# Interface changes in a minibinder against a Neisseriaceae thermonuclease family protein

The starting design was a three-helix, 71-residue minibinder modelled against a thermonuclease family protein from Neisseriaceae.

Target sequence: MWRYVLAIFWLCAYFSAPATAAPSGSLKDTRLNCRVVGISDGDTITCLAAATPHRIRLAGIDAPESKQAYGRRAKQALSQYIYRRNVYIRISDTDRYGRLVGTVYLDGSDINRQMIAAGWAWAYRRYAGADYINAEATARRQKRGLWQDANPVYPQDFRHQRPE

Starting binder sequence: DEDDEILKTYMLKDFLKDYLRLLAEGKANRKSLKKAWEKEKKEYGGMTDDNDESFDQFLKDFKKFLKELAA

Structure prediction before any mutation:
């Protein structure tokens, strides 16, 4: 079954160098038209552009983790908004994991903001502008989505259940 | 459907990186490989069930992929 293991080692020695992953770096202000082919959670998607998949983190928002309360609902909401739709994405950064960080637009609507406004994500205060912060405040006041929970847990705090 | 085939090709490439890493660490076995496959599916937004039948099909595709690379 695994007879090709030795051949792979030799191929890796000769061909491991260049061809690899999507480039990181200077994609700031790039616009990407793509089809949403995967939803990983409420703030992370895979978007296919010209037969190349791009992992996109939704800029300025922080959704519940997949195993966190409301995590599945946030994922489902994002999927209902954009799964299998053609979107355009304004790229603002690349993170240390090689994901593109951007704002997703469908038919002119800011989907990142819509996730906050519907109560499926926090405005990520370090990077979010006043518009996102105000959308969160309104969602909190109106008890939308995750704000129905009396004690919602910030995703960063959930991630740090384990030692730092 | 074309989207699915394209995505599968990229998952096979990423899985190869995980496979080679696990071999180098001496940790390559069915359990660790299935876990790597489940991680890759989750990162791409998972489109099929995480069961042994789906994993066996992926491994068949992976062997074909490796054969094509070795040719």
């Amino acid at each position: 079954m695994w007879r090709y293991v030795l051949a792979i080692f030799w191929l890796c020695a000769y061909f491991s160098a260049p061809a690899t992953a999507a480039p990181s770096g200077s994609l700031k202000d790039t616009r990407l038209n793509c089809r949403v082919v995967g939803i990983s959670d409420g703030d992370t998607i895979t978007c296919l552009a010209a037969a190349t998949p791009h992992r996109i983190r939704l800029a300025g928002i922080d959704a519940p983790e997949s195993k966190q309360a409301y995590g599945r609902r946030a994922k489902q909401a994002l999927s209902q908004y954009i799964y299998r739709r053609n979107v355009y994405i304004r790229i603002s950064d690349t993170d240390r994991y090689g994901r593109l960080v951007g704002t997703v637009y469908l038919d002119g609507s800011d989907i990142n903001r819509q996730m906050i406004a519907a109560g499926w994500a926090w405005a990520y205060r370090r990077y979010a502008g006043a518009d996102y912060i105000n959308a969160e405040a309104t969602a909190r006041r109106q008890k939308r989505g995750l704000w129905q929970d009396a004690n919602p847990v910030y995703p960063q705090d959930f991630r740090h259940q384990r030692p730092e | 459907d074309e989207d699915d085939e394209i995505l599968k090709t990229y998952m096979l490439k990423d899985f190869l990186k995980d496979y080679l890493r696990l071999l180098a660490e001496g940790k390559a076995n069915r359990k660790s490989l299935k876990k790597a496959w489940e991680k890759e599916k989750k990162e791409y937004g998972g489109m099929t069930d995480d069961n042994d039948e789906s994993f066996d099909q992926f491994l068949k595709d992976f062997k074909k992929f490796l054969k094509e690379l070795a040719a």

All structures and binding effects were computed rather than measured.

In binder helix 1, Asp3, Ile6, Leu7 and Tyr10 covered a patch formed by target Arg35, Val37, Leu48, Ala51 and Pro53. Binder residues 42–45, where helix 2 ran into a loop, made backbone hydrogen bonds to target Ser40 and Thr46. Leucines from helices 1 and 3 met the target's hydrophobic N-terminal helix. Below, the parent sequence means the best design at the time.

## The strand-facing surface and helix 2

The first mutant was Tyr10→Met/Glu43→Ser. Tyr10 had rested on target Pro53, while Glu43 had a salt bridge to target Arg55 and a backbone hydrogen bond to Ser40. The mutant was predicted to be a worse binder than the parent sequence. It could not be placed reliably, so the cause remained unresolved.

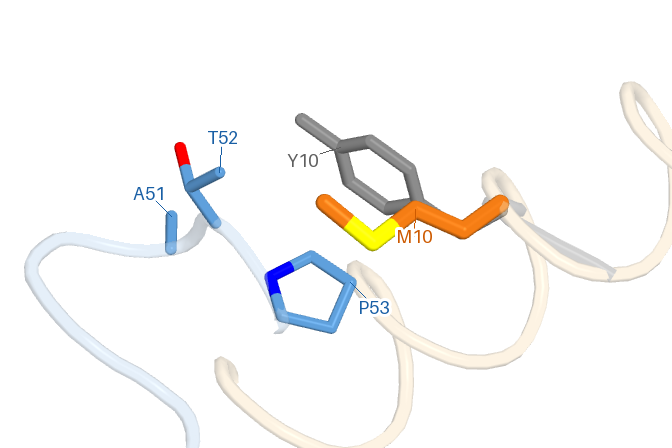
Tyr10→Met overlaid on the parent pose near target Ala51, Thr52 and Pro53, with the old side chain gray, the new one orange and target residues blue. Throughout, dashed lines are the polar contacts of just the one model drawn; some don't hold up in repeat predictions, and the text doesn't count them.

In Asp3→Ala/Leu23→Lys, the aspartate had paired with target Arg35 and touched Val37 and Leu48, and the leucine had met target Val5. Against the parent sequence, predicted binding was about equivalent. Ala3 only grazed the target, Lys23 made no lasting contact, and binder Tyr44 left target Pro53. Binder Asp1 took over the Arg35 salt bridge, which may have compensated.

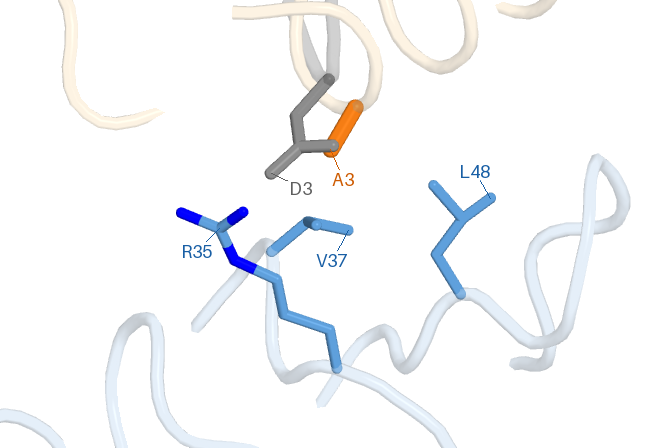
Asp3→Ala beside target Arg35, Val37 and Leu48.

Asp3→Gln/Ile6→Val/Glu43→Tyr replaced the acidic partners of target Arg35 and Arg55 and shortened the residue lying on target Leu48 and Ala51. The computed effect on binding was detrimental. No dependable pose emerged, and the changes could not be judged separately.

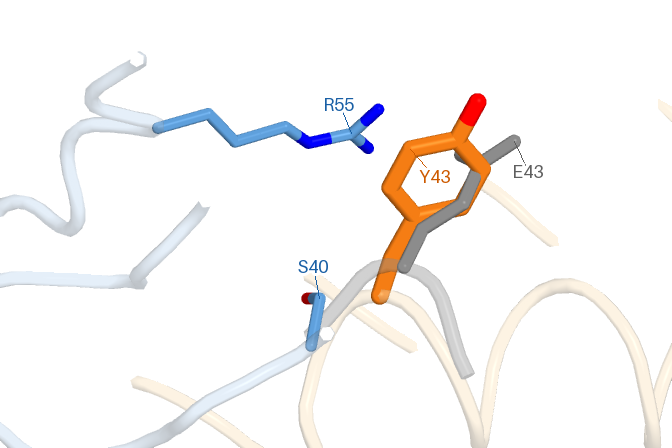
Glu43→Tyr overlaid on the parent pose near target Ser40 and Arg55.

In Leu33→Tyr/Gly45→Ala/Leu69→Gly, Leu33 had lacked a stable target contact, the Gly45 backbone had bonded to target Ser40, and Leu69 had brushed target Leu11. This mutant was expected to bind worse than the parent sequence. Its placement was uncertain, although alanine might have restricted the loop, or glycine loosened helix 3.

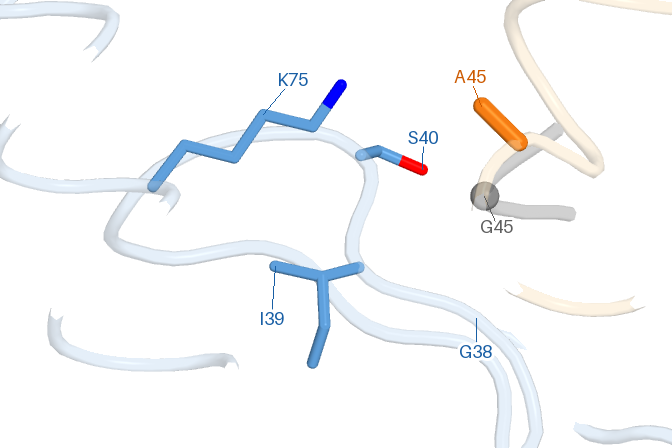
Gly45→Ala near target Gly38, Ile39, Ser40 and Lys75.

Trp37→Phe altered a helix 2 residue with no persistent target contact. The modelled comparison with the parent sequence came out about even, and the change was not kept. Phe37 also stayed off the target, suggesting that either ring sufficed there.

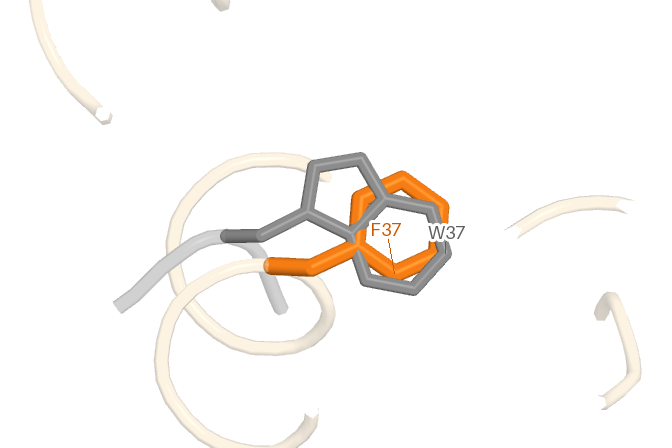
Trp37→Phe, with no target residue near enough to draw.

Asp4→Met/Glu43→Asp replaced an aspartate that had no regular target partner and shortened the glutamate paired with target Arg55. The predicted effect was favorable, and this mutant became the parent sequence. Met4 settled on target Val37, while Asp43 kept the backbone bond to target Ser40 but lost Arg55. That salt bridge was thus dispensable here, and the new hydrophobic contact may have supplied the gain.

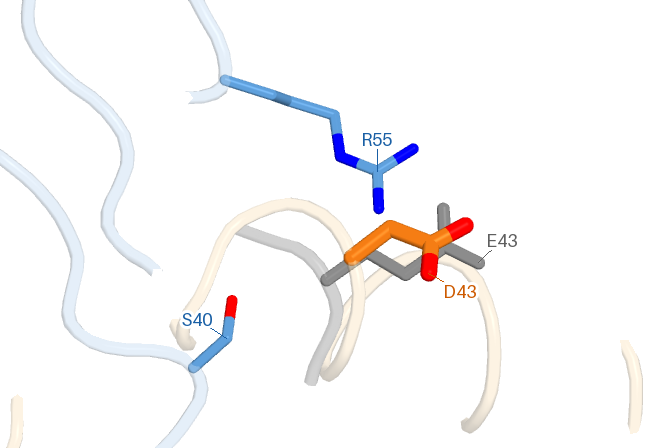
Glu43→Asp beside target Ser40 and Arg55.

## The loop region and the supporting helices

In Tyr44→Trp/Leu59→Arg/Lys63→Arg, only the tyrosine had engaged the target, lying on Pro53 with its backbone bonded to Thr46. The mutant was predicted to be a far better binder, and all three changes were carried forward. Trp44 kept the bond and spread across target Thr46, Pro53 and Arg55, while binder Met47 gained target Tyr83. Neither new arginine held a target contact, so the broader indole ring was the likeliest cause, though it was not tested alone.

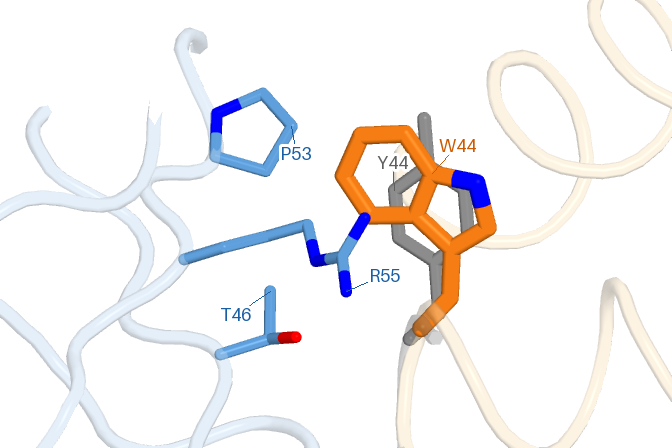
Tyr44→Trp among target Thr46, Pro53 and Arg55.

Asp1→Tyr/Leu66→Met changed an aspartate then paired with target Arg84 and a leucine that skimmed target Ile8. Relative to the parent sequence, computed binding was far worse. Neither new residue engaged the target steadily, and binder Met47 lost target Tyr83. Removing a negative charge near the target's arginines plausibly contributed.

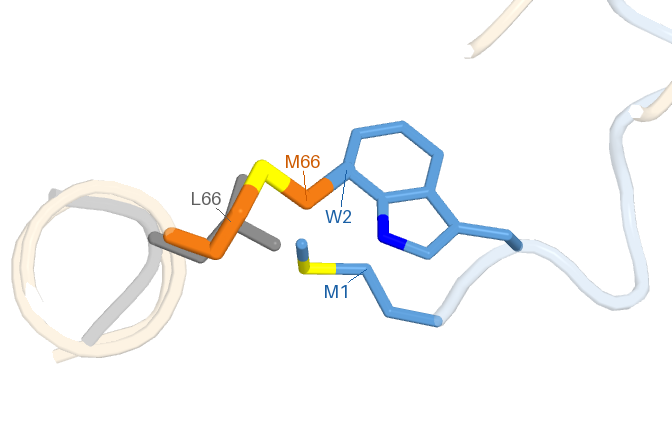
Leu66→Met near target Met1 and Trp2, with the parent binder overlaid on the new pose.

Lys17→Pro fell within helix 1, at a position without sustained target contact. Its modelled effect was strongly detrimental. Pro17 found no partner either, and binder Leu20 came away from target Cys12. Proline lacks the amide hydrogen needed for helical bonding, so it probably distorted the helix.

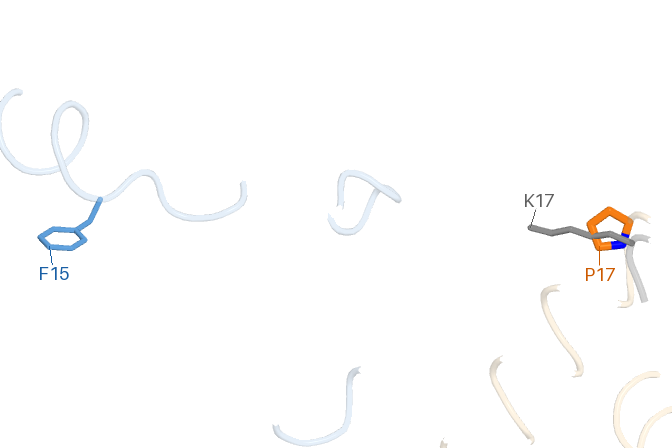
Lys17→Pro near target Phe15.

Gly46→Val changed a loop residue that had not held on to the target. The mutant was predicted to bind better and became the parent sequence. Val46 made no stable contact itself, but binder Asp1 paired with target Arg35 and Met4 reached target Tyr83, while Asp3 left target Val37. The benefit appeared indirect, perhaps arising from a less flexible loop.

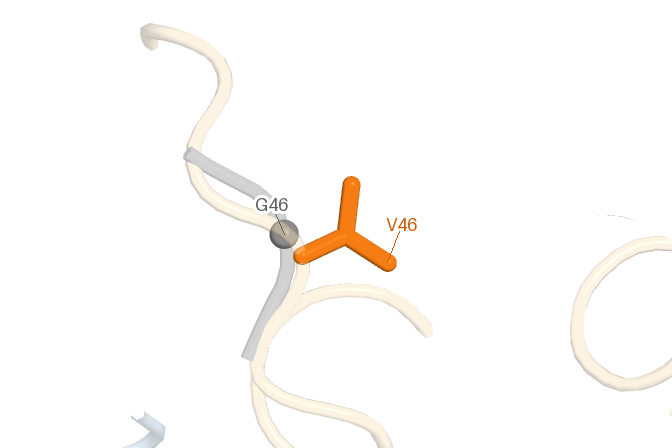
Gly46→Val, with no target residue within drawing range.

In Ile6→Leu/Trp44→Thr/Lys67→Leu, Ile6 had touched target Leu48 and Ala51, Trp44 had covered target Thr46, Pro53 and Arg55, and Lys67 had leaned on target Tyr4. Predicted binding fell far below that of the parent sequence. Both leucines preserved the earlier contacts, but Thr44 kept only the backbone bond. Binder Asp1 also lost target Arg35, and Met4 lost target Tyr83 and Arg84. Removal of the large ring seemed the simplest explanation.

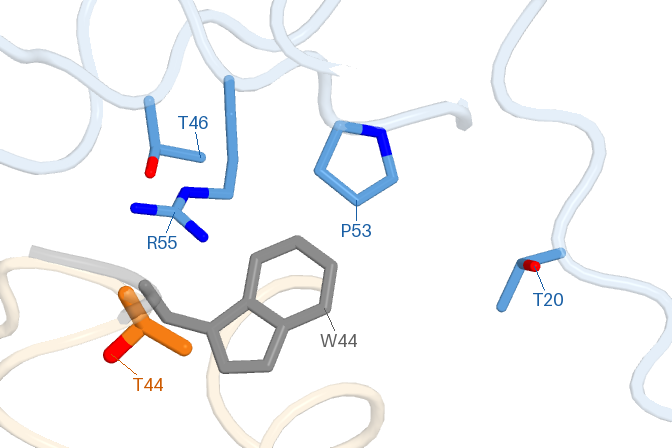
Trp44→Thr among target Thr20, Thr46, Pro53 and Arg55.

## The binder's N-terminus and other sites along the interface

Asp3→Ile/Leu20→Gly replaced an aspartate that paired with target Arg35 and touched Leu48, along with the leucine on target Cys12. The computed effect was severely detrimental. Ile3 lay against target Arg35, Val37 and Leu48, but Gly20 lost contact, the binder shifted, and its Asp1 salt bridge broke. Lost charge pairing and a flexible glycine within the helix could each have contributed.

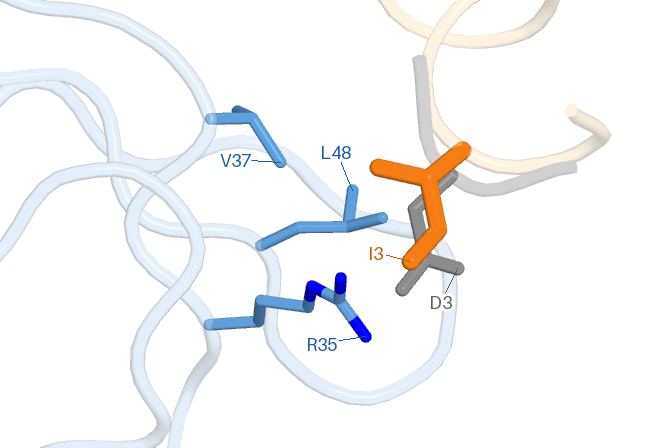
Asp3→Ile beside target Arg35, Val37 and Leu48.

In Leu7→Lys/Ala70→Gln, Leu7 had sat on target Val37, whereas Ala70 had no consistent partner. The mutant was expected to be a far worse binder than the parent sequence. Lys7 still touched Val37 and added a hydrogen bond to its backbone, and Gln70 remained unengaged. That bond may not have repaid the cost of placing a charge on a hydrophobic patch.

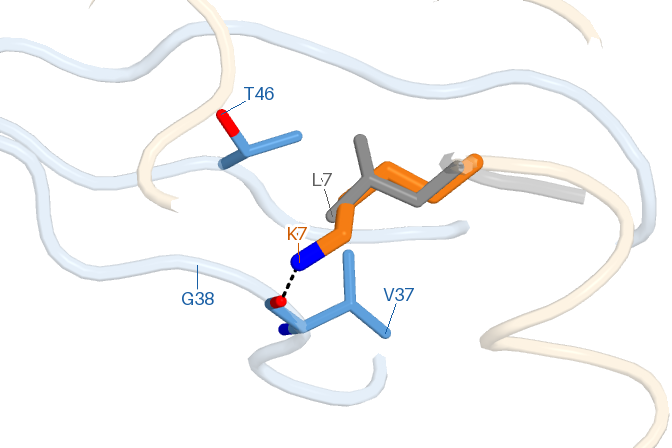
Leu7→Lys near target Val37, Gly38 and Thr46.

Arg63→Ile altered a helix 3 position lacking regular target contact. Predicted binding roughly matched that of the parent sequence, which was retained. Ile63 likewise formed no lasting contact, suggesting that charge mattered little there.

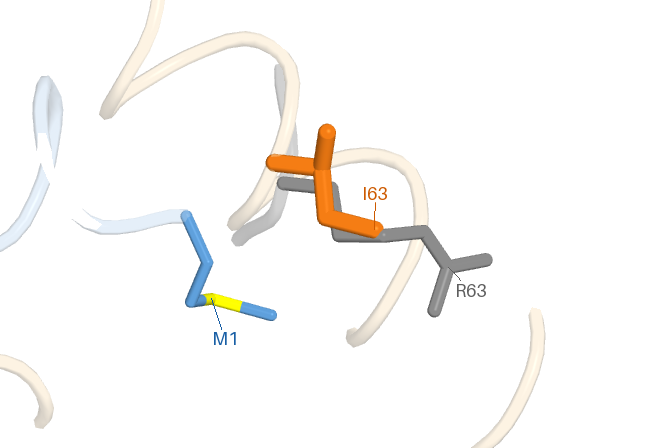
Arg63→Ile near target Met1.

Met4→Asp/Trp44→Tyr restored two starting residues. Met4 had contacted target Val37, Tyr83 and Arg84, and Trp44 had spanned target Thr46, Pro53 and Arg55. The modelled effect was detrimental. Asp4 formed a salt bridge with target Arg84, but Tyr44 kept only its backbone bond, and binder Asp1 and Met47 lost target Arg35 and Ile39, respectively. The new charge pair apparently could not replace the lost contacts.

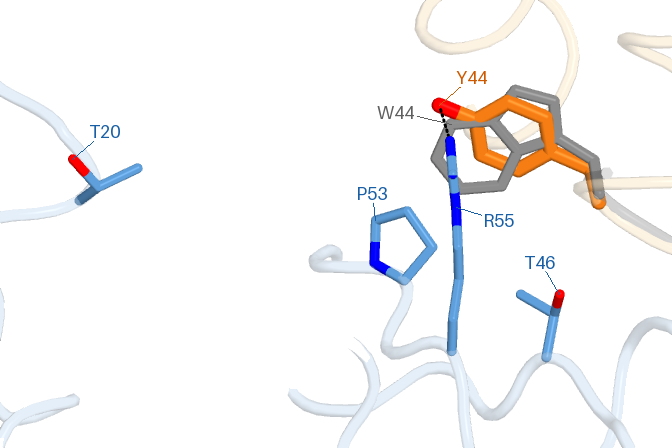
Trp44→Tyr among target Thr20, Thr46, Pro53 and Arg55.

In Asp3→Thr/Tyr10→Ile/Asp14→Asn, Asp3 had engaged target Arg35 and Leu48, Tyr10 had covered target Pro53, and Asp14 had no steady partner. The mutant was predicted to bind far worse than the parent sequence. Thr3 kept both neighbors but exchanged the salt bridge for a hydrogen bond. Ile10 met target Pro53 and Ala19, the latter also grazed by Asn14. Binder Trp44 gained target Ala21, while Lys42 lost its backbone bond to target Ser40. The weakened polar contacts may have outweighed the added packing.

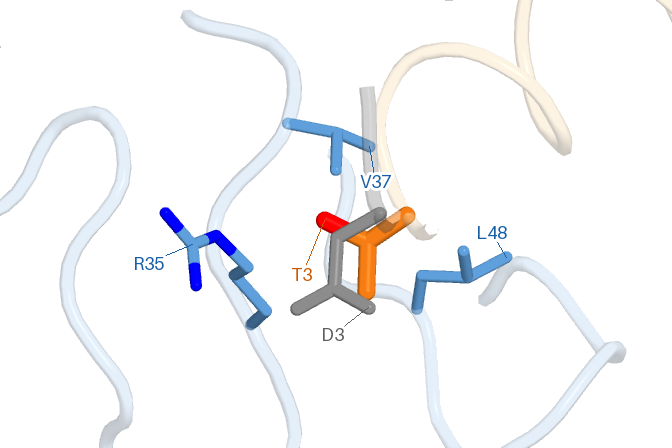
Asp3→Thr beside target Arg35, Val37 and Leu48.

Asp1→Glu lengthened a side chain that had paired with target Arg35. Compared with the parent sequence, computed binding was worse. Glu1 held no stable contact despite its identical charge, suggesting that the salt bridge depended on aspartate's shorter geometry.

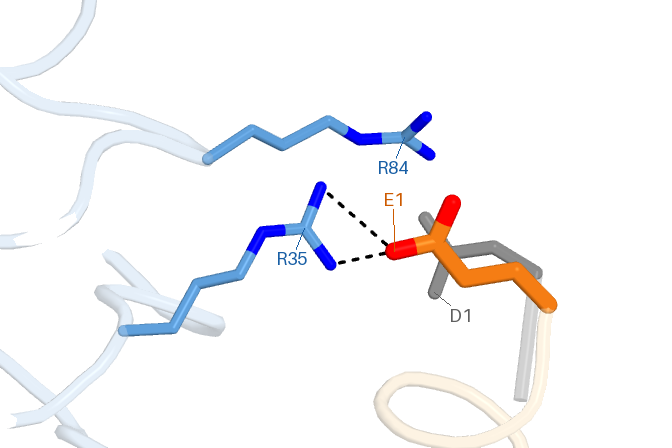
Asp1→Glu near target Arg35 and Arg84.

## The interface as a whole

The best design was the Gly46→Val mutant, which carried Asp4→Met/Glu43→Asp/Tyr44→Trp/Gly46→Val/Leu59→Arg/Lys63→Arg relative to the start. It was predicted to bind far better than the starting design, and its interface was modelled with confidence.

Final binder sequence: DEDMEILKTYMLKDFLKDYLRLLAEGKANRKSLKKAWEKEKKDWGVMTDDNDESFDQFRKDFRKFLKELAA

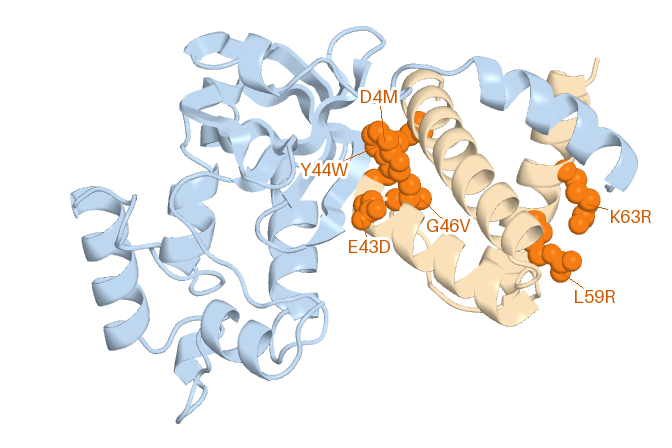
The final complex, with the target pale blue, the binder pale orange and side chains that differ from the start as orange spheres.

The predictions favored a large aromatic residue, tryptophan, at binder position 44 over target Thr46, Pro53 and Arg55, and methionine at position 4 against target Val37, Tyr83 and Arg84. Both preferences were inferred from combined changes, whereas valine at position 46 helped on its own. The backbones of binder residues 42, 44 and 45 bonded to the target at Ile39, Ser40 and Thr46, and binder Met47 lay against target Ile39, Lys75 and Tyr83.

The favored design also kept hydrophobic residues at binder positions 6, 7 and 10 on the strand patch, leucines at 16, 20 and 66 against the target's N-terminal helix, and aspartates at 1 and 3 facing target Arg35. Binder positions 37 and 63 tolerated the changes tried. The predictions argued against proline within helix 1 and glutamate at position 1 and, less directly, against a small residue at 44, a charge at 7 or glycine at 20.